User: The target is a DUF2185 domain-containing protein from an Actinomycetes bacterium.

Target sequence: MSFNDPEHTMAFTTRRVTEQNYPVLVVSHDAEDGAWQFLCGTTNDPKEGVTEALGSMLERHPEIEELADLPLGWIAWREDETSAWIREPRPG

Starting nanobody, numbered sequentially along the chain: QVQLQESGGGLVQPGGSLRLSCAASGTIDDSYLLGWYRQAPGKERELVASISGTDSLRYAESVEGRFTISRDNVKNTLYLQMNSLKPEDTAMYYCRDIEYGSWGQGTQVTVSS

The two are predicted to dock like this:
């Protein structure tokens, strides 16, 4: 695993990503606590929010491995699963 | 859940200007990835401009140099200043919280002579 975090590190995601095969379209690496977030970009409903082990996320969505070097305080997003990632700083 | 409402659309002649506003129901700040999209009749929605952080602005090639995205975190409002408008800019314009996928209801911009 190319992420520096251990495989058991819990990441934030949605049920659509983990249960409904929605692609990951937005990824953030929080500057303050180092948390990872892997989102589908289709829901902001808190009831859809879940946590999942980083190792499990990589197994289901191997495309996120490209973002293992995303720096603290950055976000990456793409329009669809065939598009290249756009990486941007996210101060805060 | 942030709710978004666009305003400021209308009918304008080619070469004219409009300023679109997007009011958010909750607090937005520089950490939000926000954008303006547009959809012309019979076409897919397309990204027009996005803003993330104080230095991270992106524009579609077709609007670069003519449109400016900005936000006012005190007013919880996203803006799109549209200058040098062309007939091909005619579309329904939507603001979006890109990270979570929330959409506004849209505001119509029509550029016609």
């Amino acid at each position: 695993m190319s992420f520096n975090d251990p495989e058991h590190t819990m990441a934030f995601t949605t049920r659509r990503v983990t249960e409904q095969n929605y692609p990951v379209l937005v990824v953030s690496h929080d500057a303050e606590d180092g948390a990872w977030q892997f989102l589908c970009g289709t829901t902001n409903d808190p009831k859809e929010g879940v946590t999942e082990a980083l190792g499990s996320m990589l197994e289901r969505h191997p495309e996120i491995e490209e973002l293992a070097d995303l720096p603290l305080g950055w976000i990456a997003w793409r329009e669809d699963e065939t598009s290249a990632w756009i990486r941007e700083p996210r101060p805060g | 859940q942030v709710q978004l409402q666009e305003s400021g659309g209308g009918l304008v002649q080619p070469g004219g200007s409009l300023r679109l506003s997007c009011a958010a129901s909750g607090t937005i700040d520089d950490s939000y990835l926000l954008g303006w999209y547009r959809q012309a009749p019979g076409k897919e929605r397309e990204l027009v401009a996005s803003i993330s952080g104080t230095d991270s602005l992106r524009y579609a090639e077709s609007v670069e140099g003519r449109f400016t995205i900005s936000r006012d975190n005190v007013k919880n409002t996203l803006y799109l200043q549209m200058n040098s408008l062309k007939p091909e800019d005619t579309a329904m314009y939507y603001c979006r919280d890109i990270e979570y996928g929330s959409w506004g209801q849209g505001t119509q911009v029509t550029v016609s002579s």

The structures and binding effects here are model predictions, and experiments might show something different.

Does the L33W/R58Y candidate retain less affinity than the starting design?

Advisor: Yes, it is predicted to retain less. In the starting binder, CDR1 residue L33 rests against target I75 and W77, while R58 in CDR2 touches target I86 and forms a salt bridge with E88. With aromatics at both positions, no reliable pose emerges, and neither substitution can be singled out. The starting design remains the current lead.

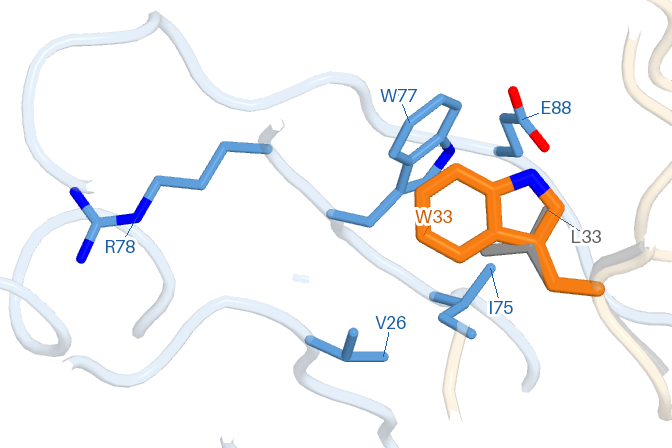
L33W, overlaid on the earlier pose near target I75, W77 and E88, with the old side chain gray, the new one orange and target residues blue. Only one of the repeated predictions is pictured each time, with dashes for its possible hydrogen bonds; the discussion ignores those that don't recur across predictions.

User: Does S52L push affinity up or down?

Advisor: Up, by prediction. Serine at this CDR2 position only grazes the target, whereas leucine lies against target E88, R90 and P91. It probably covers the proline ring and the carbon stretches of the charged side chains, outweighing the loss of binder L33's contact with I75. This becomes the current lead.

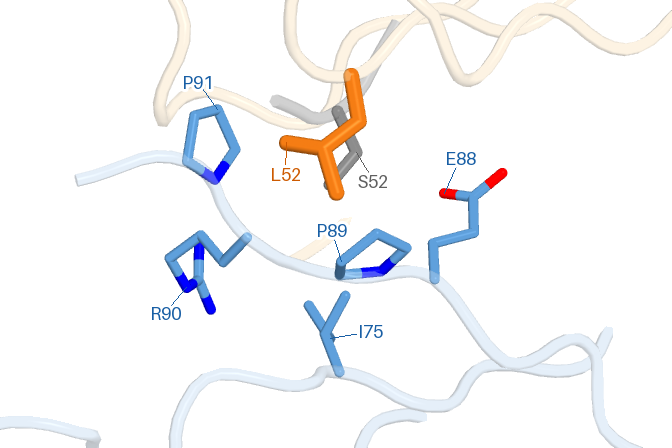
S52L beside target E88, P89, R90 and P91.

User: Up, down or flat: how does E99M affect binding?

Advisor: Flat, as modelled. E99 in CDR3 touches target V26 and I75 and pairs with the charge of R90. Methionine contacts all three plus L39 but cannot form the salt bridge, and the one between binder R58 and target E88 also disappears. Extra hydrophobic contact may offset those losses. The lead keeps E99.

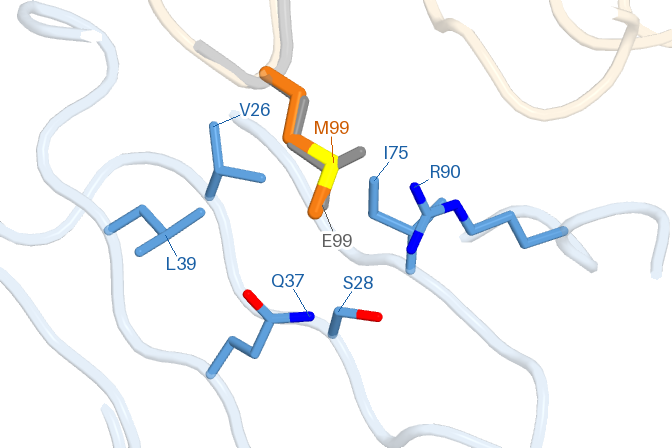
E99M among target V26, L39, I75 and R90.

User: Is S56I worth synthesizing if my goal is tighter binding?

Advisor: No, it is predicted to bind far worse. S56 in CDR2 sits against target E88, but isoleucine finds no lasting contact. Binder D55 moves up against E88, bringing two negative charges together, and R58 loses its salt bridge there. Binder Y100 also loses its backbone hydrogen bond to target T43. Binder L47 gains contact with target E79, apparently too little to compensate.

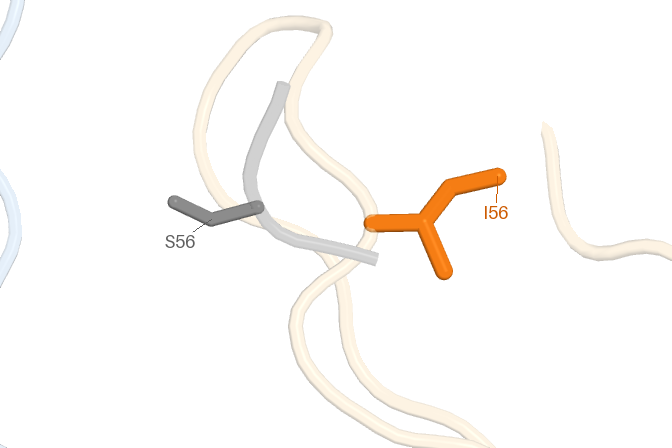
S56I, with the old binder overlaid on the new pose and no target residue near enough to draw.

User: Is G53A/G101R an upgrade over the current lead?

Advisor: No, it is a large predicted downgrade. G53 in CDR2 just brushes target P91, and G101 in CDR3 brushes target G41 and T42. Replacing both leaves no dependable pose. Either loop might need glycine's small size or flexibility, but this pair cannot show which.

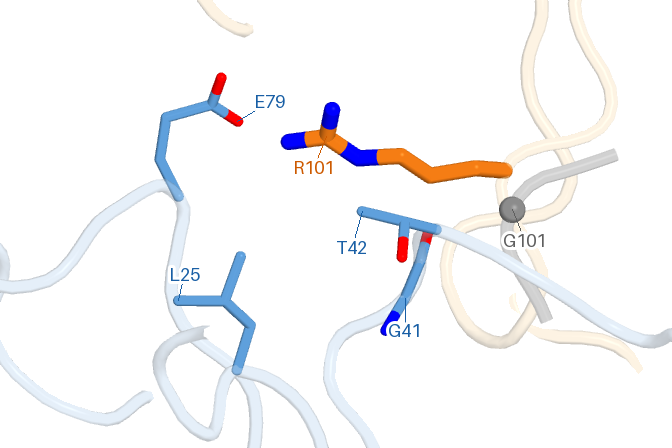
G101R near target G41 and T42.

User: Does S102V retain less affinity than the current lead?

Advisor: No, it is predicted to hold more. Valine gives up serine's hydrogen bond to target N44 and only skims that residue, but neighboring binder G101 gains a backbone hydrogen bond with target G41. Valine favors an extended backbone, so it may help position this end of CDR3. The current lead is now S52L/S102V.

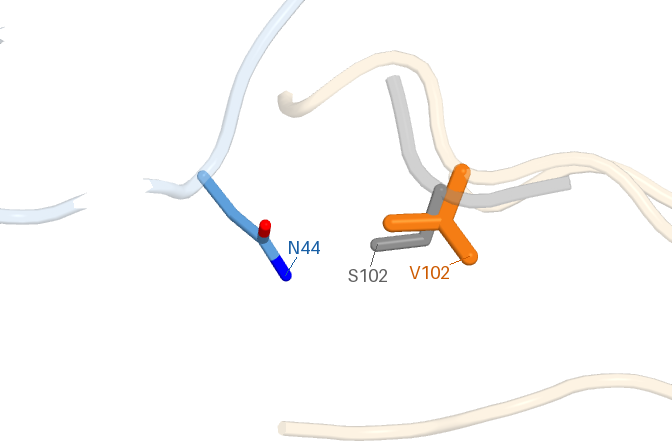
S102V next to target N44.

User: I'd welcome your opinion on whether G53S moves affinity up or down.

Advisor: Down, in the prediction. Serine makes only the same marginal contact with target P91 as glycine. Elsewhere, binder Q1 loses its hydrogen bond and packing with target N44, and binder S31 stops packing against target R90. A side chain here may shift how the binder sits, so G53 stays.

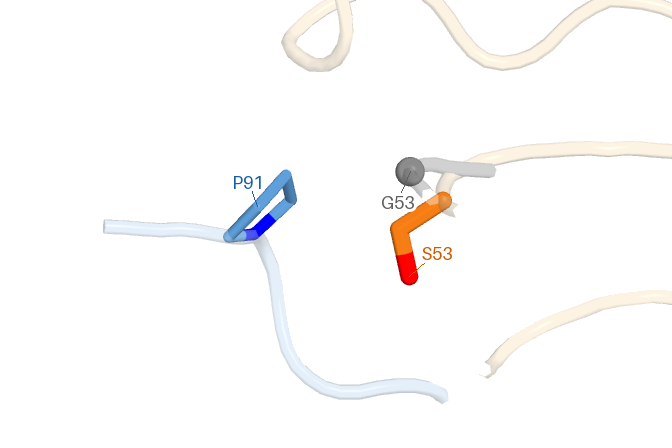
G53S next to target P91.

User: Up, down or flat for L33Y/Y100N?

Advisor: Sharply down, as computed. In the lead, L33 meets target W77, while Y100 in CDR3 lies against target L39 and N44 and bonds backbone to backbone with T43. The candidate has no trustworthy pose. Crowding at 33 or losing the ring at 100 could each contribute.

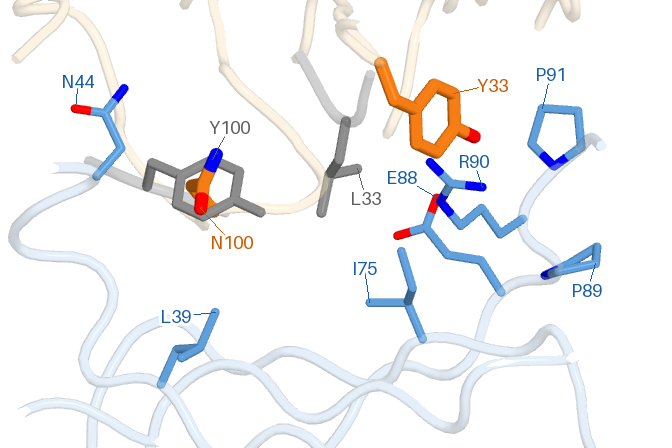
L33Y/Y100N with target L39, N44, I75 and R90.

User: Would L52W/S56D be worth making for tighter binding?

Advisor: No, it is expected to bind much worse. The lead has L52 against target R90 and P91 and S56 against E88, while the candidate has no convincing pose. Tryptophan may be too bulky, and aspartate may repel E88, but their effects cannot be separated.

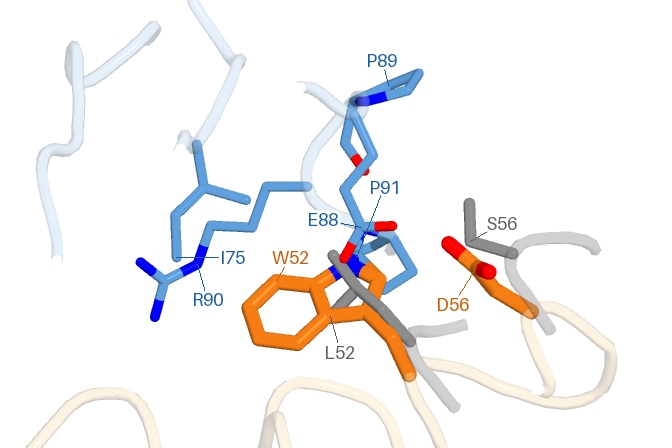
L52W/S56D near target E88, R90 and P91.

User: Is L52N an upgrade?

Advisor: No, the predicted downgrade is large. Asparagine touches target E88 and P91 and hydrogen-bonds to E88 and the P89 backbone, while binder E99 gains a hydrogen bond to target Q37. However, both position 52 and binder S31 stop packing against R90, and S56 leaves E88. Exposed hydrogen bonds compete with water and probably repay less than leucine's nonpolar cover.

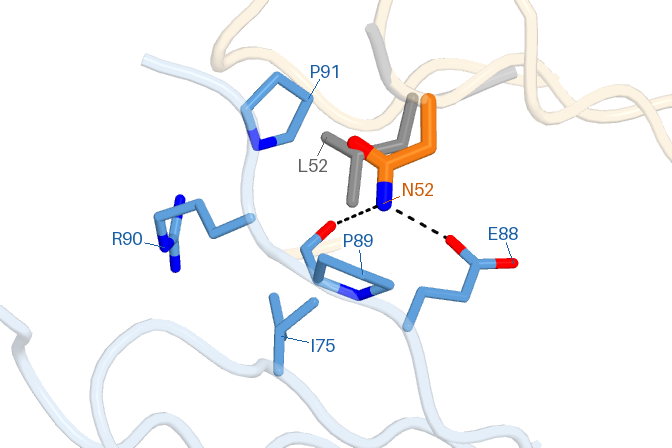
L52N beside target E88, P89, R90 and P91.

User: Does L52Q retain less affinity than the current lead?

Advisor: Yes, far less is predicted. Glutamine keeps leucine's contact with target P91 but not R90. Again, binder S31 loses its packing on R90 and S56 its contact with E88. Both amides fare badly, suggesting that this spot favors a hydrophobic side chain. L52 stays.

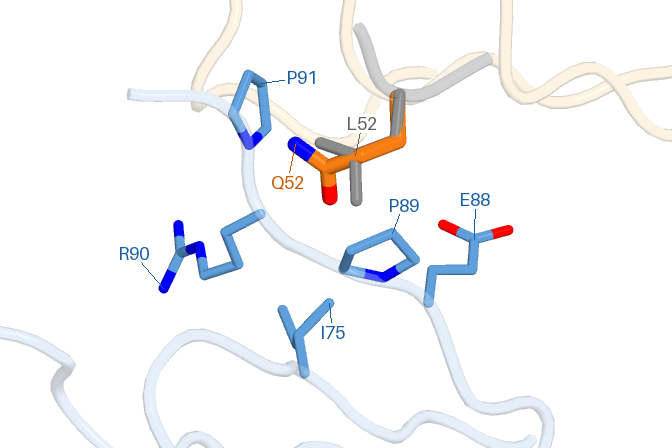
L52Q beside target E88, R90 and P91.

User: Which way does Y100S push affinity?

Advisor: Down, according to the model. Serine preserves the backbone bond with target T43 and the contact with N44, but no longer reaches L39. Binder S31 also loses its packing against target R90. The tyrosine ring probably contributes by covering the hydrophobic L39.

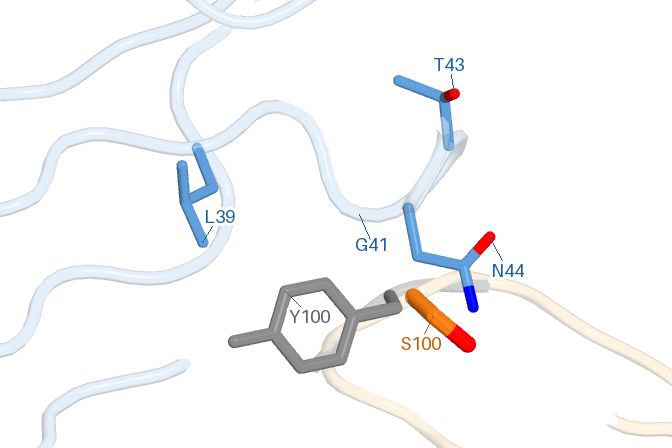
Y100S near target L39, T43 and N44.

User: Up, down or flat for R58Y alone?

Advisor: Steeply down, by prediction. Tyrosine touches target I86 just as arginine does. Binder Y100 gains packing on target T43, while S31 loses it on R90. These shifts hardly explain so large a drop. Arginine's charge may help near target E88, although the current lead shows no salt bridge there.

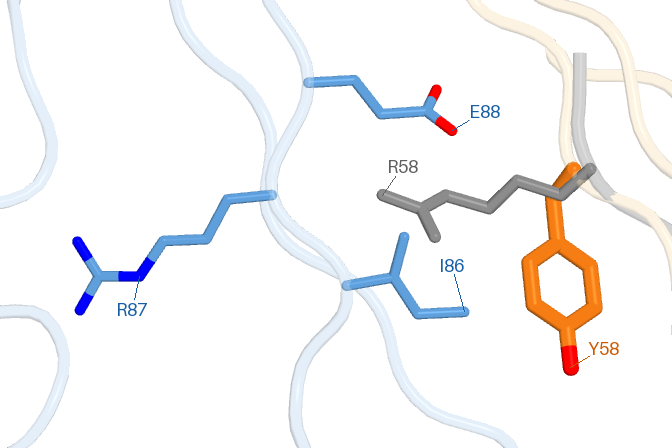
R58Y near target I86, R87 and E88.

User: Is Y32N/Y100W worth synthesizing for tighter binding?

Advisor: Yes, it is predicted to bind better. Position 32 in CDR1 makes no stable target contact before or after. W100 keeps tyrosine's contacts with target L39 and N44 and the backbone bond with T43, while binder G101 loses its bond with target G41. The larger ring may cover L39 more fully, but the contacts don't establish that, and Y32N could matter too. Both substitutions join the current lead.

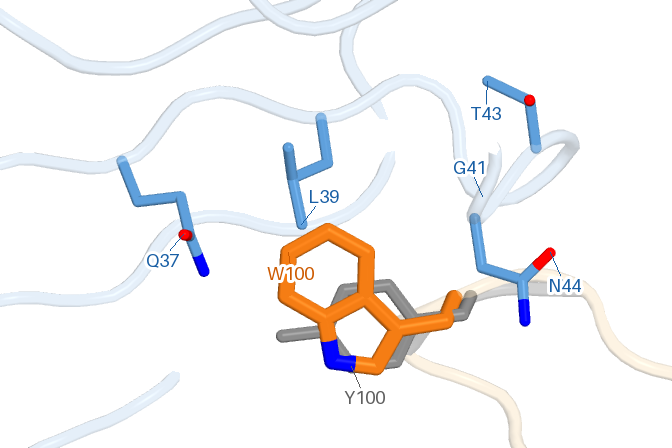
Y100W near target L39, T43 and N44.

User: Is E99L/G101D an upgrade over that lead?

Advisor: No, it is a major downgrade in the prediction, with no reliable pose. The lead's E99 touches target V26, L39 and I75 and forms a salt bridge with R90, while G101 grazes G41 and T42. Methionine was tolerated at 99 and both pairs that replace G101 fare badly, which casts suspicion on G101D without isolating it.

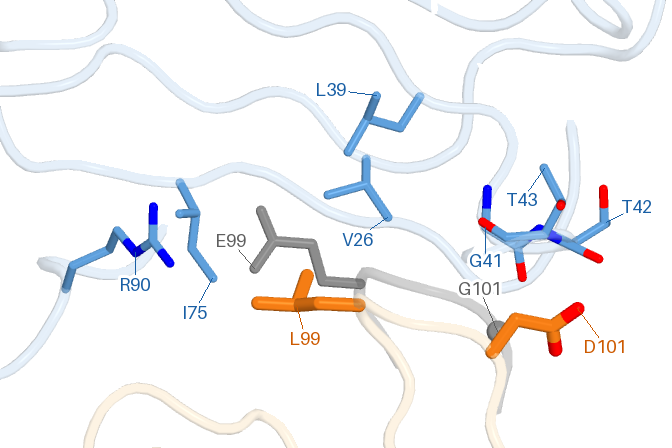
E99L/G101D among target V26, L39, G41, T42 and R90.

User: Does L33I retain less affinity than the current lead?

Advisor: Yes, it is computed to retain less. Isoleucine still meets target W77, but binder S31 loses its backbone hydrogen bond to target R90. Branching nearer the backbone may nudge CDR1 out of place, so shape seems to matter as well as hydrophobicity.

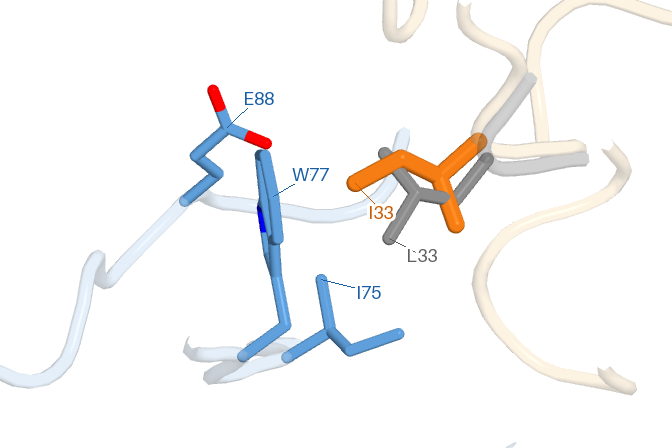
L33I near target I75, W77 and E88.

User: What about I98P: up or down?

Advisor: Far down, as predicted. Proline keeps this CDR3 position against target W77, but neighboring binder E99 loses contact with target L39. Proline restricts the backbone and removes its NH, which may distort the loop. The contact change alone is small for such a drop.

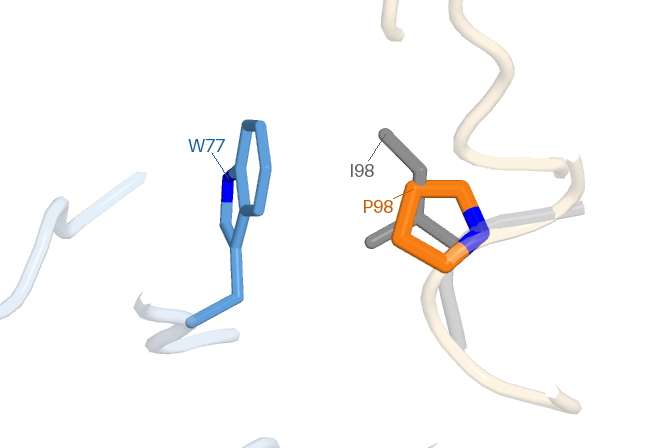
I98P against target W77.

User: Up, down or flat for L33G?

Advisor: Down by a large margin, as modelled. Glycine has no side chain to replace leucine's contact with target W77, and the binder adopts a different pose. L33 therefore seems to help anchor the binder, and the lead keeps it.

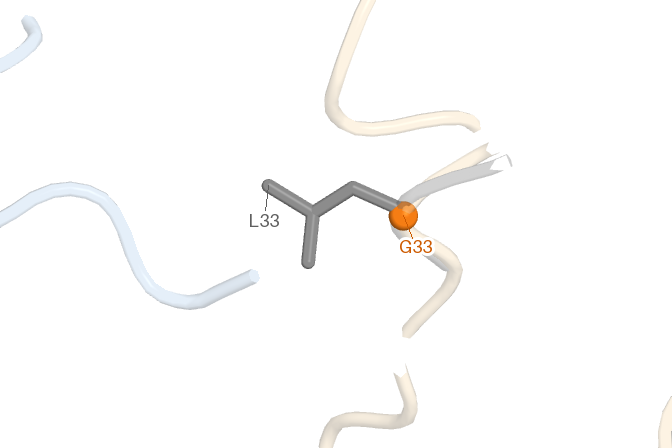
L33G, with the old binder overlaid on the new pose and no target residue near enough to draw.

User: Which design is best overall, and what does this target want from a binder?

Advisor: The best is Y32N/S52L/Y100W/S102V, with a confidently modelled interface and far better predicted binding than the starting design.

Final sequence: QVQLQESGGGLVQPGGSLRLSCAASGTIDDSNLLGWYRQAPGKERELVASILGTDSLRYAESVEGRFTISRDNVKNTLYLQMNSLKPEDTAMYYCRDIEWGVWGQGTQVTVSS

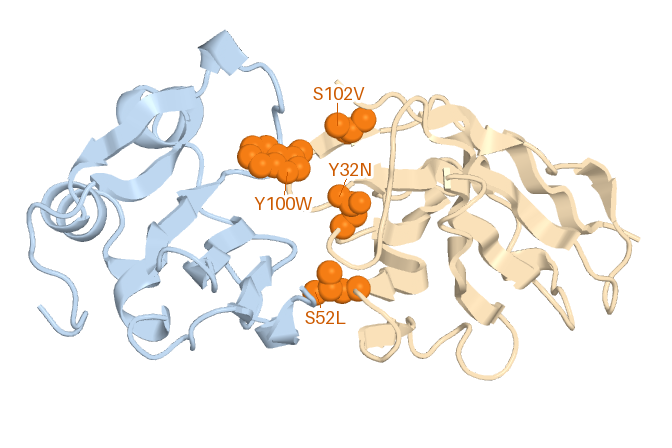
The whole final complex, with the target pale blue, the binder pale orange and side chains that differ from the start as orange spheres.

The predictions favor hydrophobic cover for target W77, supplied by binder L33 and I98 with support from L47 and S50. At the target's E88 to P91 tail, they favor leucine at binder position 52, with G53 and S56 nearby and S31 against R90. Binder R58 is preferred over tyrosine beside target I86.

In CDR3, position 99 accepts glutamate or methionine against target V26, L39, I75 and R90. An aromatic at 100 suits target L39 and N44, and valine beats serine at 102. Hydrogen bonds from binder R96 and W100 to the backbone of target G41 and T43 hold this loop alongside the target.

The predictions argue against polar amides at 52, isoleucine at 56, proline at 98, serine at 53 or 100, and isoleucine or glycine at 33. Aromatics at 33, tryptophan at 52, aspartate at 56 and replacements for G101 also warrant caution, though they appear only in paired substitutions.